Reading a nanobody interface, swap by swap

The starting design is a nanobody (VHH) that sits mainly against the loops of its target, a plasmid pRiA4b ORF-3 family protein from Bacteroidota, or possibly one domain of it.

Target sequence: MLLQLKIQIKGITKPPVWRKLLVPDYFTFDRLHQVIQEAFGWQNYHLYQFSPKGFGSYPEIAIIDEEWDEGNTEDAELLILKDILTQTGQKFTYIYDFGDSWTHQIVVEDILDKHVLKAELLEGKGACPPEDCGSTWGYQNVKDVMKDIHHEEHDEMRTWLGLEKGEKWDPNYFDLQAAKKRVAAV

Starting nanobody: QVQLVESVGGLVQPGDSLRLSCAASGPKVRILAMAWFRQVPGKEREFVSHILLNRITKYADSVEGRFTISRDSAKRTVYLQMNTLAPEDTAAYYCAASTSPRGRFTRPEDYDSWGQGTLVTVSS

Predicted starting complex, target first:
Amino acid sequence: MLLQLKIQIKGITKPPVWRKLLVPDYFTFDRLHQVIQEAFGWQNYHLYQFSPKGFGSYPEIAIIDEEWDEGNTEDAELLILKDILTQTGQKFTYIYDFGDSWTHQIVVEDILDKHVLKAELLEGKGACPPEDCGSTWGYQNVKDVMKDIHHEEHDEMRTWLGLEKGEKWDPNYFDLQAAKKRVAAV
Amino acid sequence: QVQLVESVGGLVQPGDSLRLSCAASGPKVRILAMAWFRQVPGKEREFVSHILLNRITKYADSVEGRFTISRDSAKRTVYLQMNTLAPEDTAAYYCAASTSPRGRFTRPEDYDSWGQGTLVTVSS
């Protein structure tokens, strides 16, 4: 089976930041994590987890170490999507970076009777927040500073973002074709 | 709760190598990150390196390319291989562990268990 997933970062508006994916249901949750990283443009510098409603909800699905864990966490490298994501309309949560707590809502939009070997990015909206920008509050600050060329912090923010002279930064810009290629390579 | 014991450090010459180990003992708990920090008297603890539960590593700029952190889960031990040591690396080295999903694991306040420290001296 093939899962159609909409994955949206909570707490961001104008624009919202989301991606729509087709993912084989035999993928592990760790493989889905890699798909999400490529679909958004995250750098995979931090820990992650999946759970129904975020921290404290069961099951928690993450990387484990059998020598050190008590066994309360499901192994993301073994658990496959079809054992958890079983119904259209089902919601789930993906948290990336336990400092910035980038919380993504996952919605199962459809379950298709198709057999493919790779994930596919269908569409998306909004630029991914810059890595380590300070959660949704920090990202809002980036947007506020960058929309006003006369803002006293504007030039410093351009430097922090790594923008070349004259390069525009647009929170609505999402290079779908580049992201499609990255997702297909997972 | 989790107890951390560092290996004995040492006195070495510039350009030498030294390997530190840190053994974790106590109850079986989920350890999200283990790290090395170092401290020169009169200064705050400085981040050296961490290794996360998913094996992602990070290094301070001052040690990147010279130091390597690694983990042996079966022995509950983390290692710091220090190559091309210089007098500036002289410090007390501390092992740390975190069981809490908070922070990016690069600051002392992100860690809830600490070793007692071990002295590494690089002669000048």
């Amino acid at each position: 089976m093939l899962l159609q997933l909409k994955i949206q970062i909570k707490g961001i508006t104008k624009p919202p930041v989301w991606r729509k994916l087709l993912v084989p249901d035999y993928f592990t949750f760790d493989r889905l994590h890699q798909v999400i990283q490529e679909a958004f443009g995250w750098q995979n510098y931090h820990l992650y987890q999946f759970s129904p409603k975020g921290f404290g909800s069961y099951p928690e699905i993450a990387i484990i170490d059998e020598e050190w864990d008590e066994g309360n966490t499901e192994d993301a490298e073994l658990l496959i999507l079809k054992d958890i994501l079983t119904q259209t309309g089902q919601k789930f949560t993906y948290i990336y970076d336990f400092g910035d707590s980038w919380t993504h809502q996952i919605v199962v939009e459809d379950i298709l009777d198709k057999h493919v070997l790779k994930a596919e990015l269908l569409e998306g909206k909004g630029a991914c927040p810059p890595e380590d920008c300070g959660s949704t509050w920090g990202y809002q600050n980036v947007k506020d500073v960058m929309k006003d060329i006369h803002h006293e912090e504007h030039d410093e923010m351009r430097t922090w973002l790594g923008l070349e002279k004259g390069e525009k930064w647009d929170p609505n810009y999402f290079d779908l074709q580049a992201a499609k290629k990255r997702v297909a390579a997972v | 709760q989790v107890q951390l014991v560092e290996s004995v450090g040492g006195l070495v010459q510039p350009g030498d190598s030294l390997r530190l180990s840190c053994a974790a003992s106590g109850p079986k708990v989920r350890i999200l990150a283990m790290a090395w920090f170092r401290q020169v008297p009169g200064k705050e603890r400085e981040f050296v390196s961490h290794i996360l539960l998913n094996r992602i590593t990070k290094y301070a700029d001052s040690v990147e390319g010279r130091f390597t952190i690694s983990r042996d889960s079966a022995k509950r031990t983390v290692y710091l291989q220090m190559n091309t040591l210089a007098p500036e690396d002289t410090a007390a080295y501390y092992c740390a562990a975190s069981t809490s999903p908070r922070g990016r694991f690069t600051r002392p306040e992100d860690y809830d268990s600490w070793g007692q420290g071990t002295l590494v001296t690089v002669s000048s």

Numbering runs sequentially along each chain and follows no antibody scheme. The binder's CDR1 and framework meet an acidic target loop around W68. CDR2 lies against target Y45, H46, L47 and I63, while CDR3 reaches target F55, F98 and several aspartates. Every structure here, and every gain, loss or tie, is a computational estimate rather than a measurement. Each variant is compared with the baseline, the best design so far.

1. Judge the L53->F variant in CDR2: does predicted binding drop? Result: Yes, sharply. The leucine only grazes target L47, I63, I64 and D65, and with phenylalanine the model finds no convincing way to dock. A rigid ring may not fit here, though without a reliable structure that is a guess.

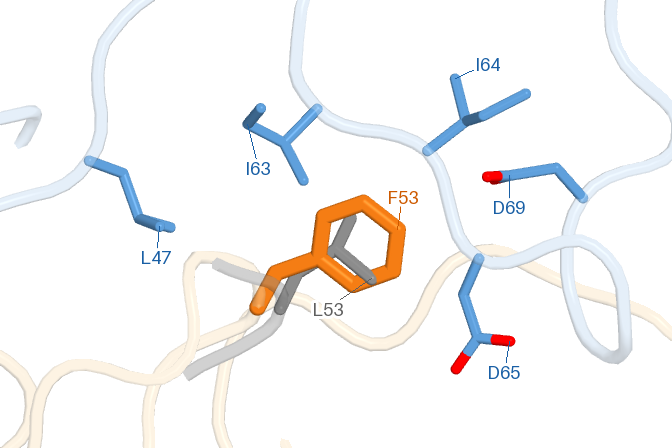
L53->F near target L47, I63, I64, D65 and D69, with the old side chain gray, the new one orange and the target's residues blue. The close-ups each come from a single predicted structure, whose polar contacts are dashed; the discussion ignores those that don't recur across predictions.

2. True or false: would F105->Y in CDR3 boost predicted affinity? Result: True, it goes up, and the variant becomes the baseline. Both rings rest on target L47, and the added hydroxyl shows no bond of its own. Elsewhere, binder R30 gains a salt bridge to target E60 and binder N54 a hydrogen bond to the target's H46 backbone, while binder S73 loses its bond to target D65. The gain may lie in these shifts.

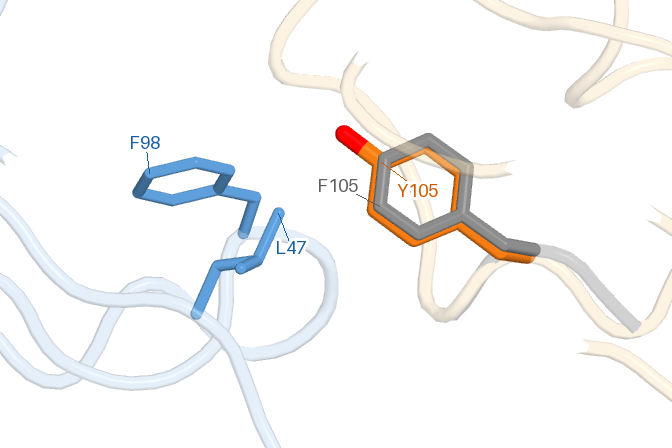
F105->Y with target L47 and F98.

3. How does R30->I in CDR1 affect recognition of the target? Result: Predicted recognition suffers badly. The arginine pairs with target E60 and hydrogen-bonds to the backbone at target I63 and W68. Isoleucine keeps only the packing against target D69, and neighbouring binder V29 loses its backbone bond to W68. A side chain unable to hydrogen-bond seems ill suited to this acidic loop.

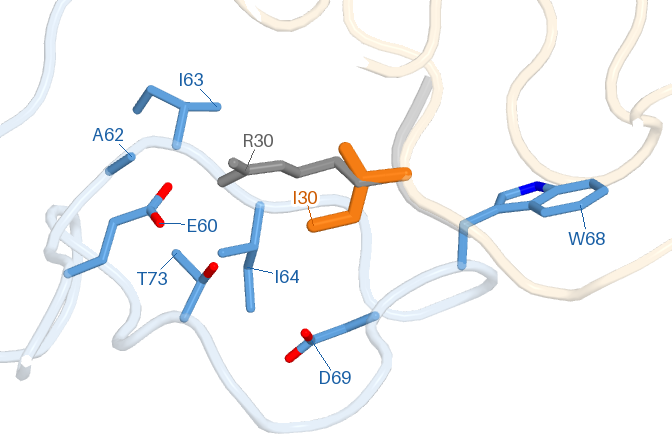
R30->I with target E60, I63, W68 and D69.

4. Judge K28->R in CDR1: does predicted binding drop? Result: No, it holds steady, and the baseline stays. Lysine lies against target W68 and E70. Arginine touches E67 and W68 and hydrogen-bonds to the backbone of E66 and E67. The new bonds bring no clear benefit, perhaps because they merely replace bonds to water.

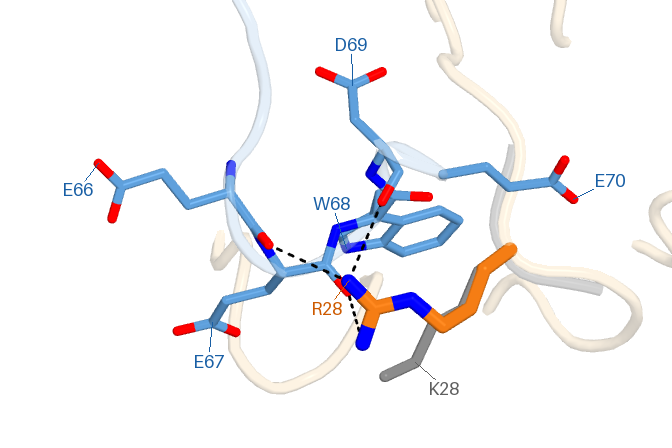
K28->R with target E66, E67, W68 and E70.

5. True or false: would L52->V in CDR2 raise predicted affinity? Result: False; it falls steeply. Leucine nestles against target H46 and L47, whereas the valine variant yields no trustworthy complex. Valine is shorter and branches nearer the backbone, so it may fail to reach that surface.

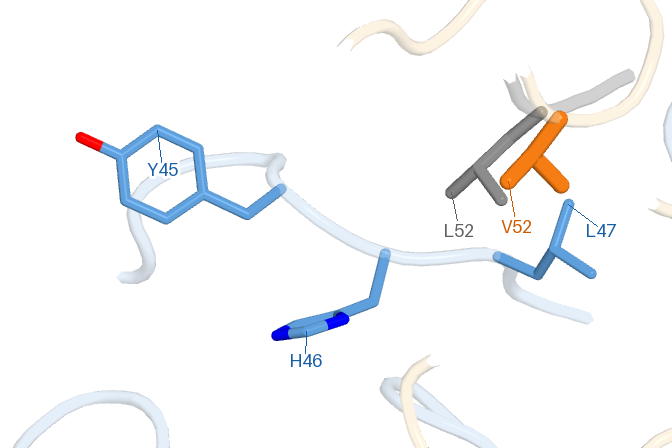
L52->V with target Y45, H46 and L47.

6. What does G103->F in CDR3 do to recognition? Result: In the model, it suffers heavily. Glycine makes backbone-to-backbone hydrogen bonds with target F98 and G99. Phenylalanine trades them for simple contact with G99. Having no side chain probably lets glycine bring the two backbones close enough to bond.

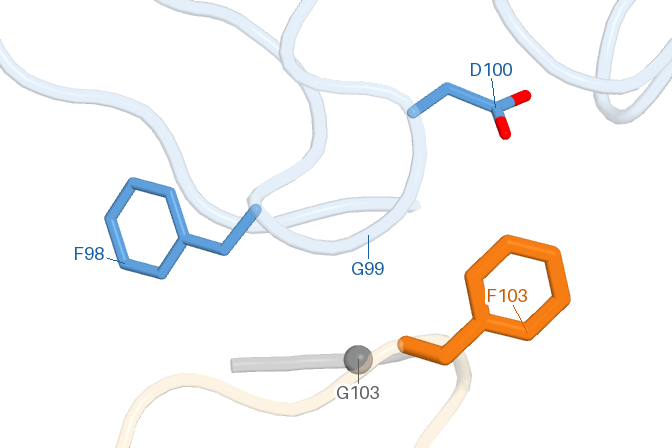
G103->F with target F98, G99 and D100.

7. Judge L53->F again, now alongside Y105: does predicted binding drop? Result: Yes, by a wide margin. In this baseline the leucine sits snugly against target I63, I64 and D65, and the phenylalanine variant again has no reliable placement. The repeat supports the idea that room here is limited.

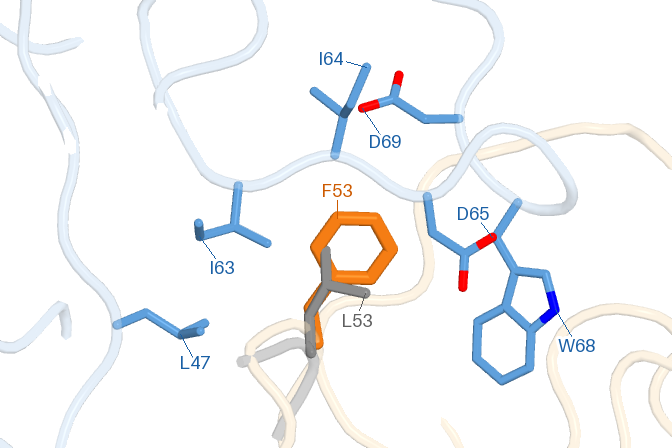
L53->F with target I63, I64, D65 and neighbouring residues.

8. True or false: would R104->K in CDR3 boost predicted affinity? Result: True, it rises, and K104 is carried forward. Arginine lies against target H46 and forms salt bridges with target D100 and D132. Lysine keeps these and also bridges to target D97. Its compact charged tip may fit better among the three carboxylates, although arginine reaches all three in the starting design, so the extra bridge is an uncertain explanation.

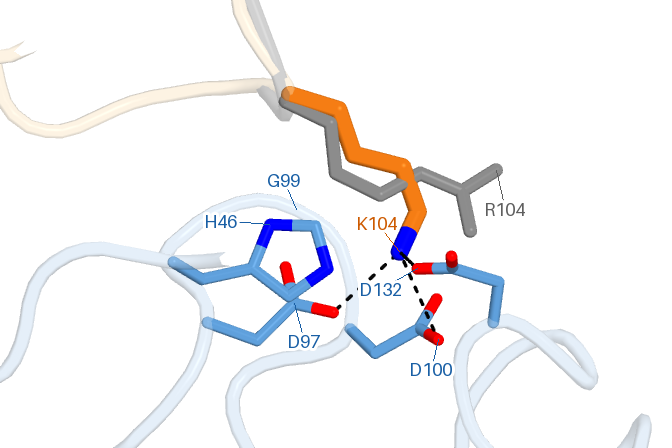
R104->K with target H46, D97, D100 and D132.

9. How do S100->D and P101->K, made together in CDR3, affect recognition? Result: Predicted recognition improves, and both swaps join the baseline. Binder position 100 has no lasting target contact before or after. At 101, lysine keeps proline's packing on target F55 and F98, adding a hydrogen bond to target Q49 and a salt bridge to target E60. Binder R30 meanwhile switches its salt bridge from E60 to D69. Lysine's greasy stem and charged tip suit this mixed patch, but neither swap is tested alone, so the credit belongs to the pair.

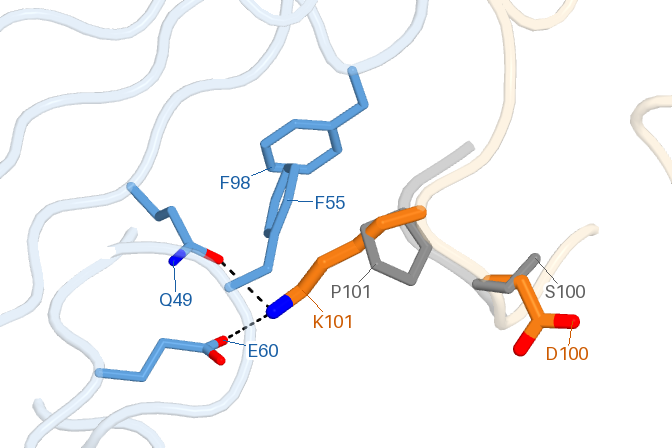
S100->D and P101->K with target Q49, F55, E60 and F98.

10. Judge K28->A in CDR1 combined with I56->L in CDR2: does predicted binding drop? Result: Yes, it drops. Position 28 moves from target E67 to W68 and E70, and position 56 from target N44 and Y45 to Y45 and H46. Binder N54 loses its bond to the H46 backbone, and binder M34 and R71 come off W68. The lost positive charge or the reshaped CDR2 contact could be responsible; this variant cannot separate them.

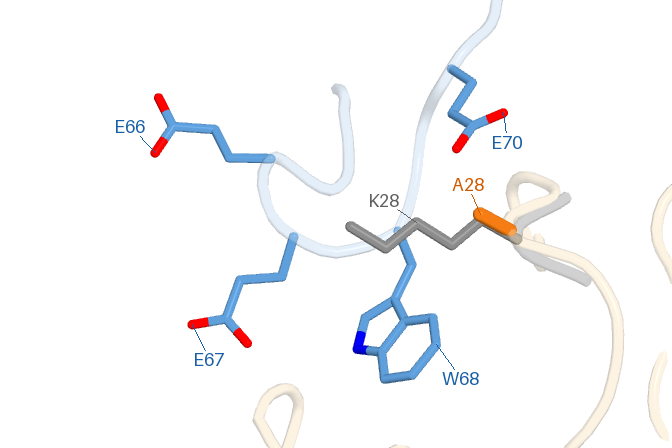
K28->A with target E66, E67, W68 and E70.

11. True or false: would L32->G in CDR1 increase predicted affinity? Result: False; it goes down. Leucine presses against target L47, which glycine hardly reaches. Framework residues R71 and S73 also lose contacts with target W68. Removing the side chain likely costs hydrophobic burial and may loosen the loop.

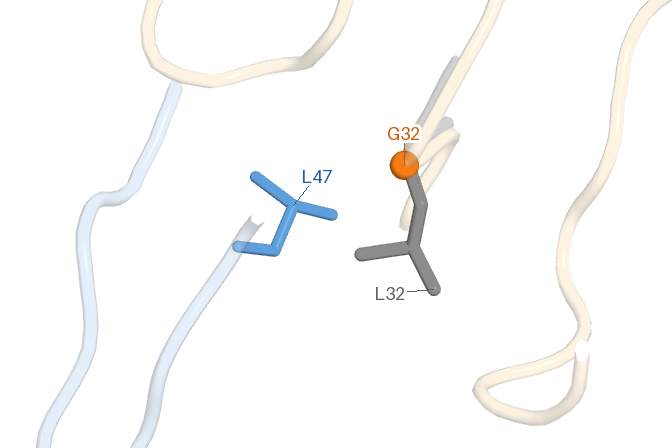
L32->G with target L47.

12. What happens to recognition if Y105->F restores the original CDR3 residue? Result: Predicted recognition looks essentially the same, so Y105 stays. Phenylalanine keeps the contact with target L47 and adds one with target F98, while binder R71 leaves target W68. The hydroxyl appears dispensable here, which suggests that tyrosine's earlier advantage depends on the surrounding sequence.

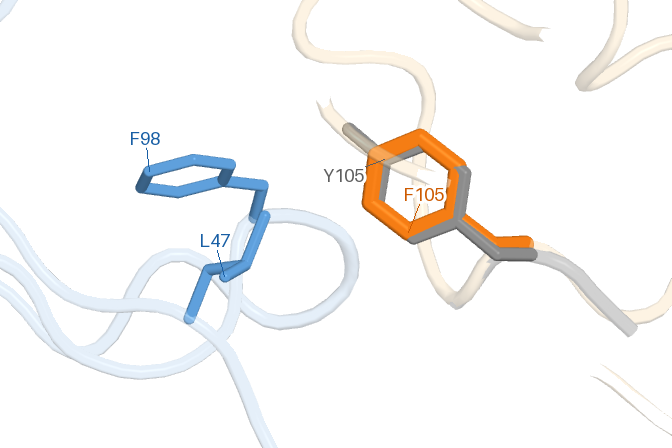
Y105->F with target L47 and F98.

13. Judge R102->I together with Y105->Q in CDR3: does predicted binding drop? Result: Yes, greatly. Position 102 only brushes target F98 with either residue. Glutamine at 105 gives up the ring's hold on target L47 and finds no stable partner, and binder R30 loses its bond to the target's I63 backbone. Losing the ring is a plausible cause, but so is removing a positive charge near an acidic surface.

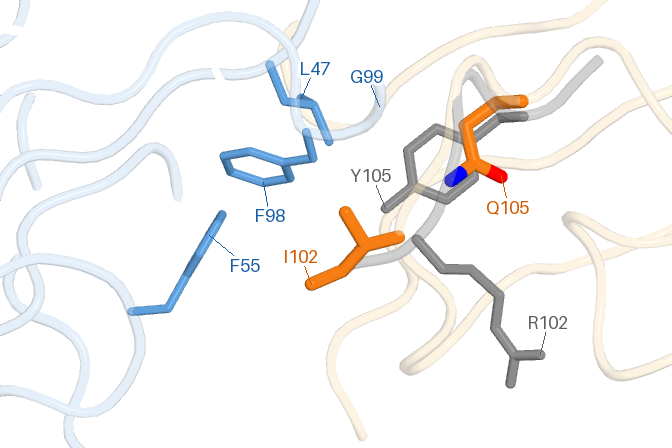
R102->I and Y105->Q with target L47, F55, F98 and G99.

14. True or false: would R30->S in CDR1 boost predicted affinity? Result: False; it stays level, and R30 is kept. Arginine's salt bridge to target D69 and bonds to the I63 and W68 backbone give way to serine's hydrogen bonds with D69 and the D65 backbone. Binder I31 and M34 lose touch with W68, while binder Y105 gains target F98. Set beside isoleucine's result on an earlier baseline, this suggests that hydrogen bonding matters more here than charge or length.

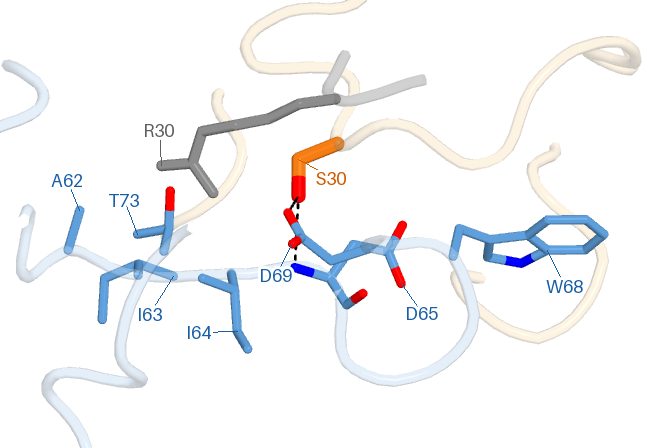
R30->S with target I63, D65, W68 and D69.

15. How does N54->W in CDR2 affect recognition? Result: Predicted recognition suffers, and the baseline stands. Asparagine hydrogen-bonds to the target's H46 backbone and fits against target L47 and I63. Tryptophan lies on target I64 and D65 instead. Binder R55 gains a salt bridge to target D30, but binder I31 and M34 lose target W68. The large ring seems to push the nanobody into a less favorable position.

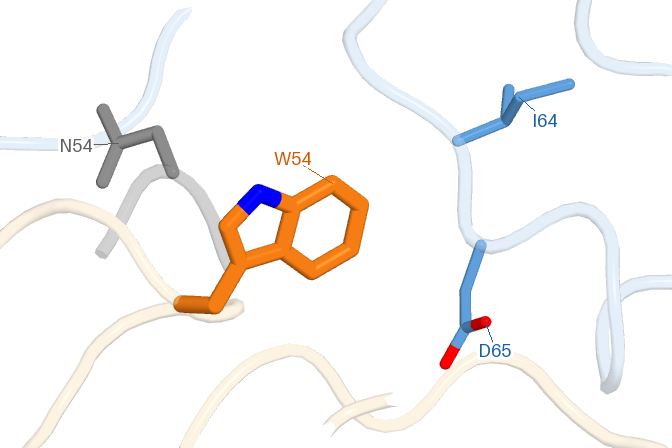
N54->W with target I64 and D65, showing the old binder laid onto the new pose.

The best design overall carries S100->D, P101->K, R104->K and F105->Y, all in CDR3. It is predicted to bind far better than the starting design, and its interface is modelled with confidence.

Final nanobody: QVQLVESVGGLVQPGDSLRLSCAASGPKVRILAMAWFRQVPGKEREFVSHILLNRITKYADSVEGRFTISRDSAKRTVYLQMNTLAPEDTAAYYCAASTDKRGKYTRPEDYDSWGQGTLVTVSS

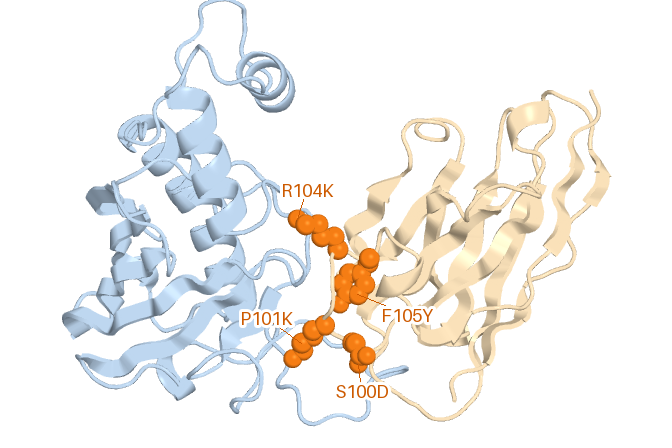
The whole final complex, with the target pale blue, the binder pale orange and the side chains that differ from the start as orange spheres.

What does this target want from a binder? The predictions favor positive charge in CDR3: lysine at 104 among target D97, D100 and D132, and lysine at 101 reaching target Q49 and E60, tested only together with aspartate at binder position 100. They favor hydrophobic cover for target L47, from leucines at binder positions 32 and 52 and either aromatic ring tried at 105. Against the acidic W68 loop, they favor a hydrogen-bonding side chain at binder position 30, arginine or serine, and accept lysine or arginine at 28.

Where the fit looks close, the predictions favor keeping binder G103, L53 and N54. The swaps to avoid are bulky rings at those three positions, shrinking L32 or L52, and a purely hydrophobic side chain at 30.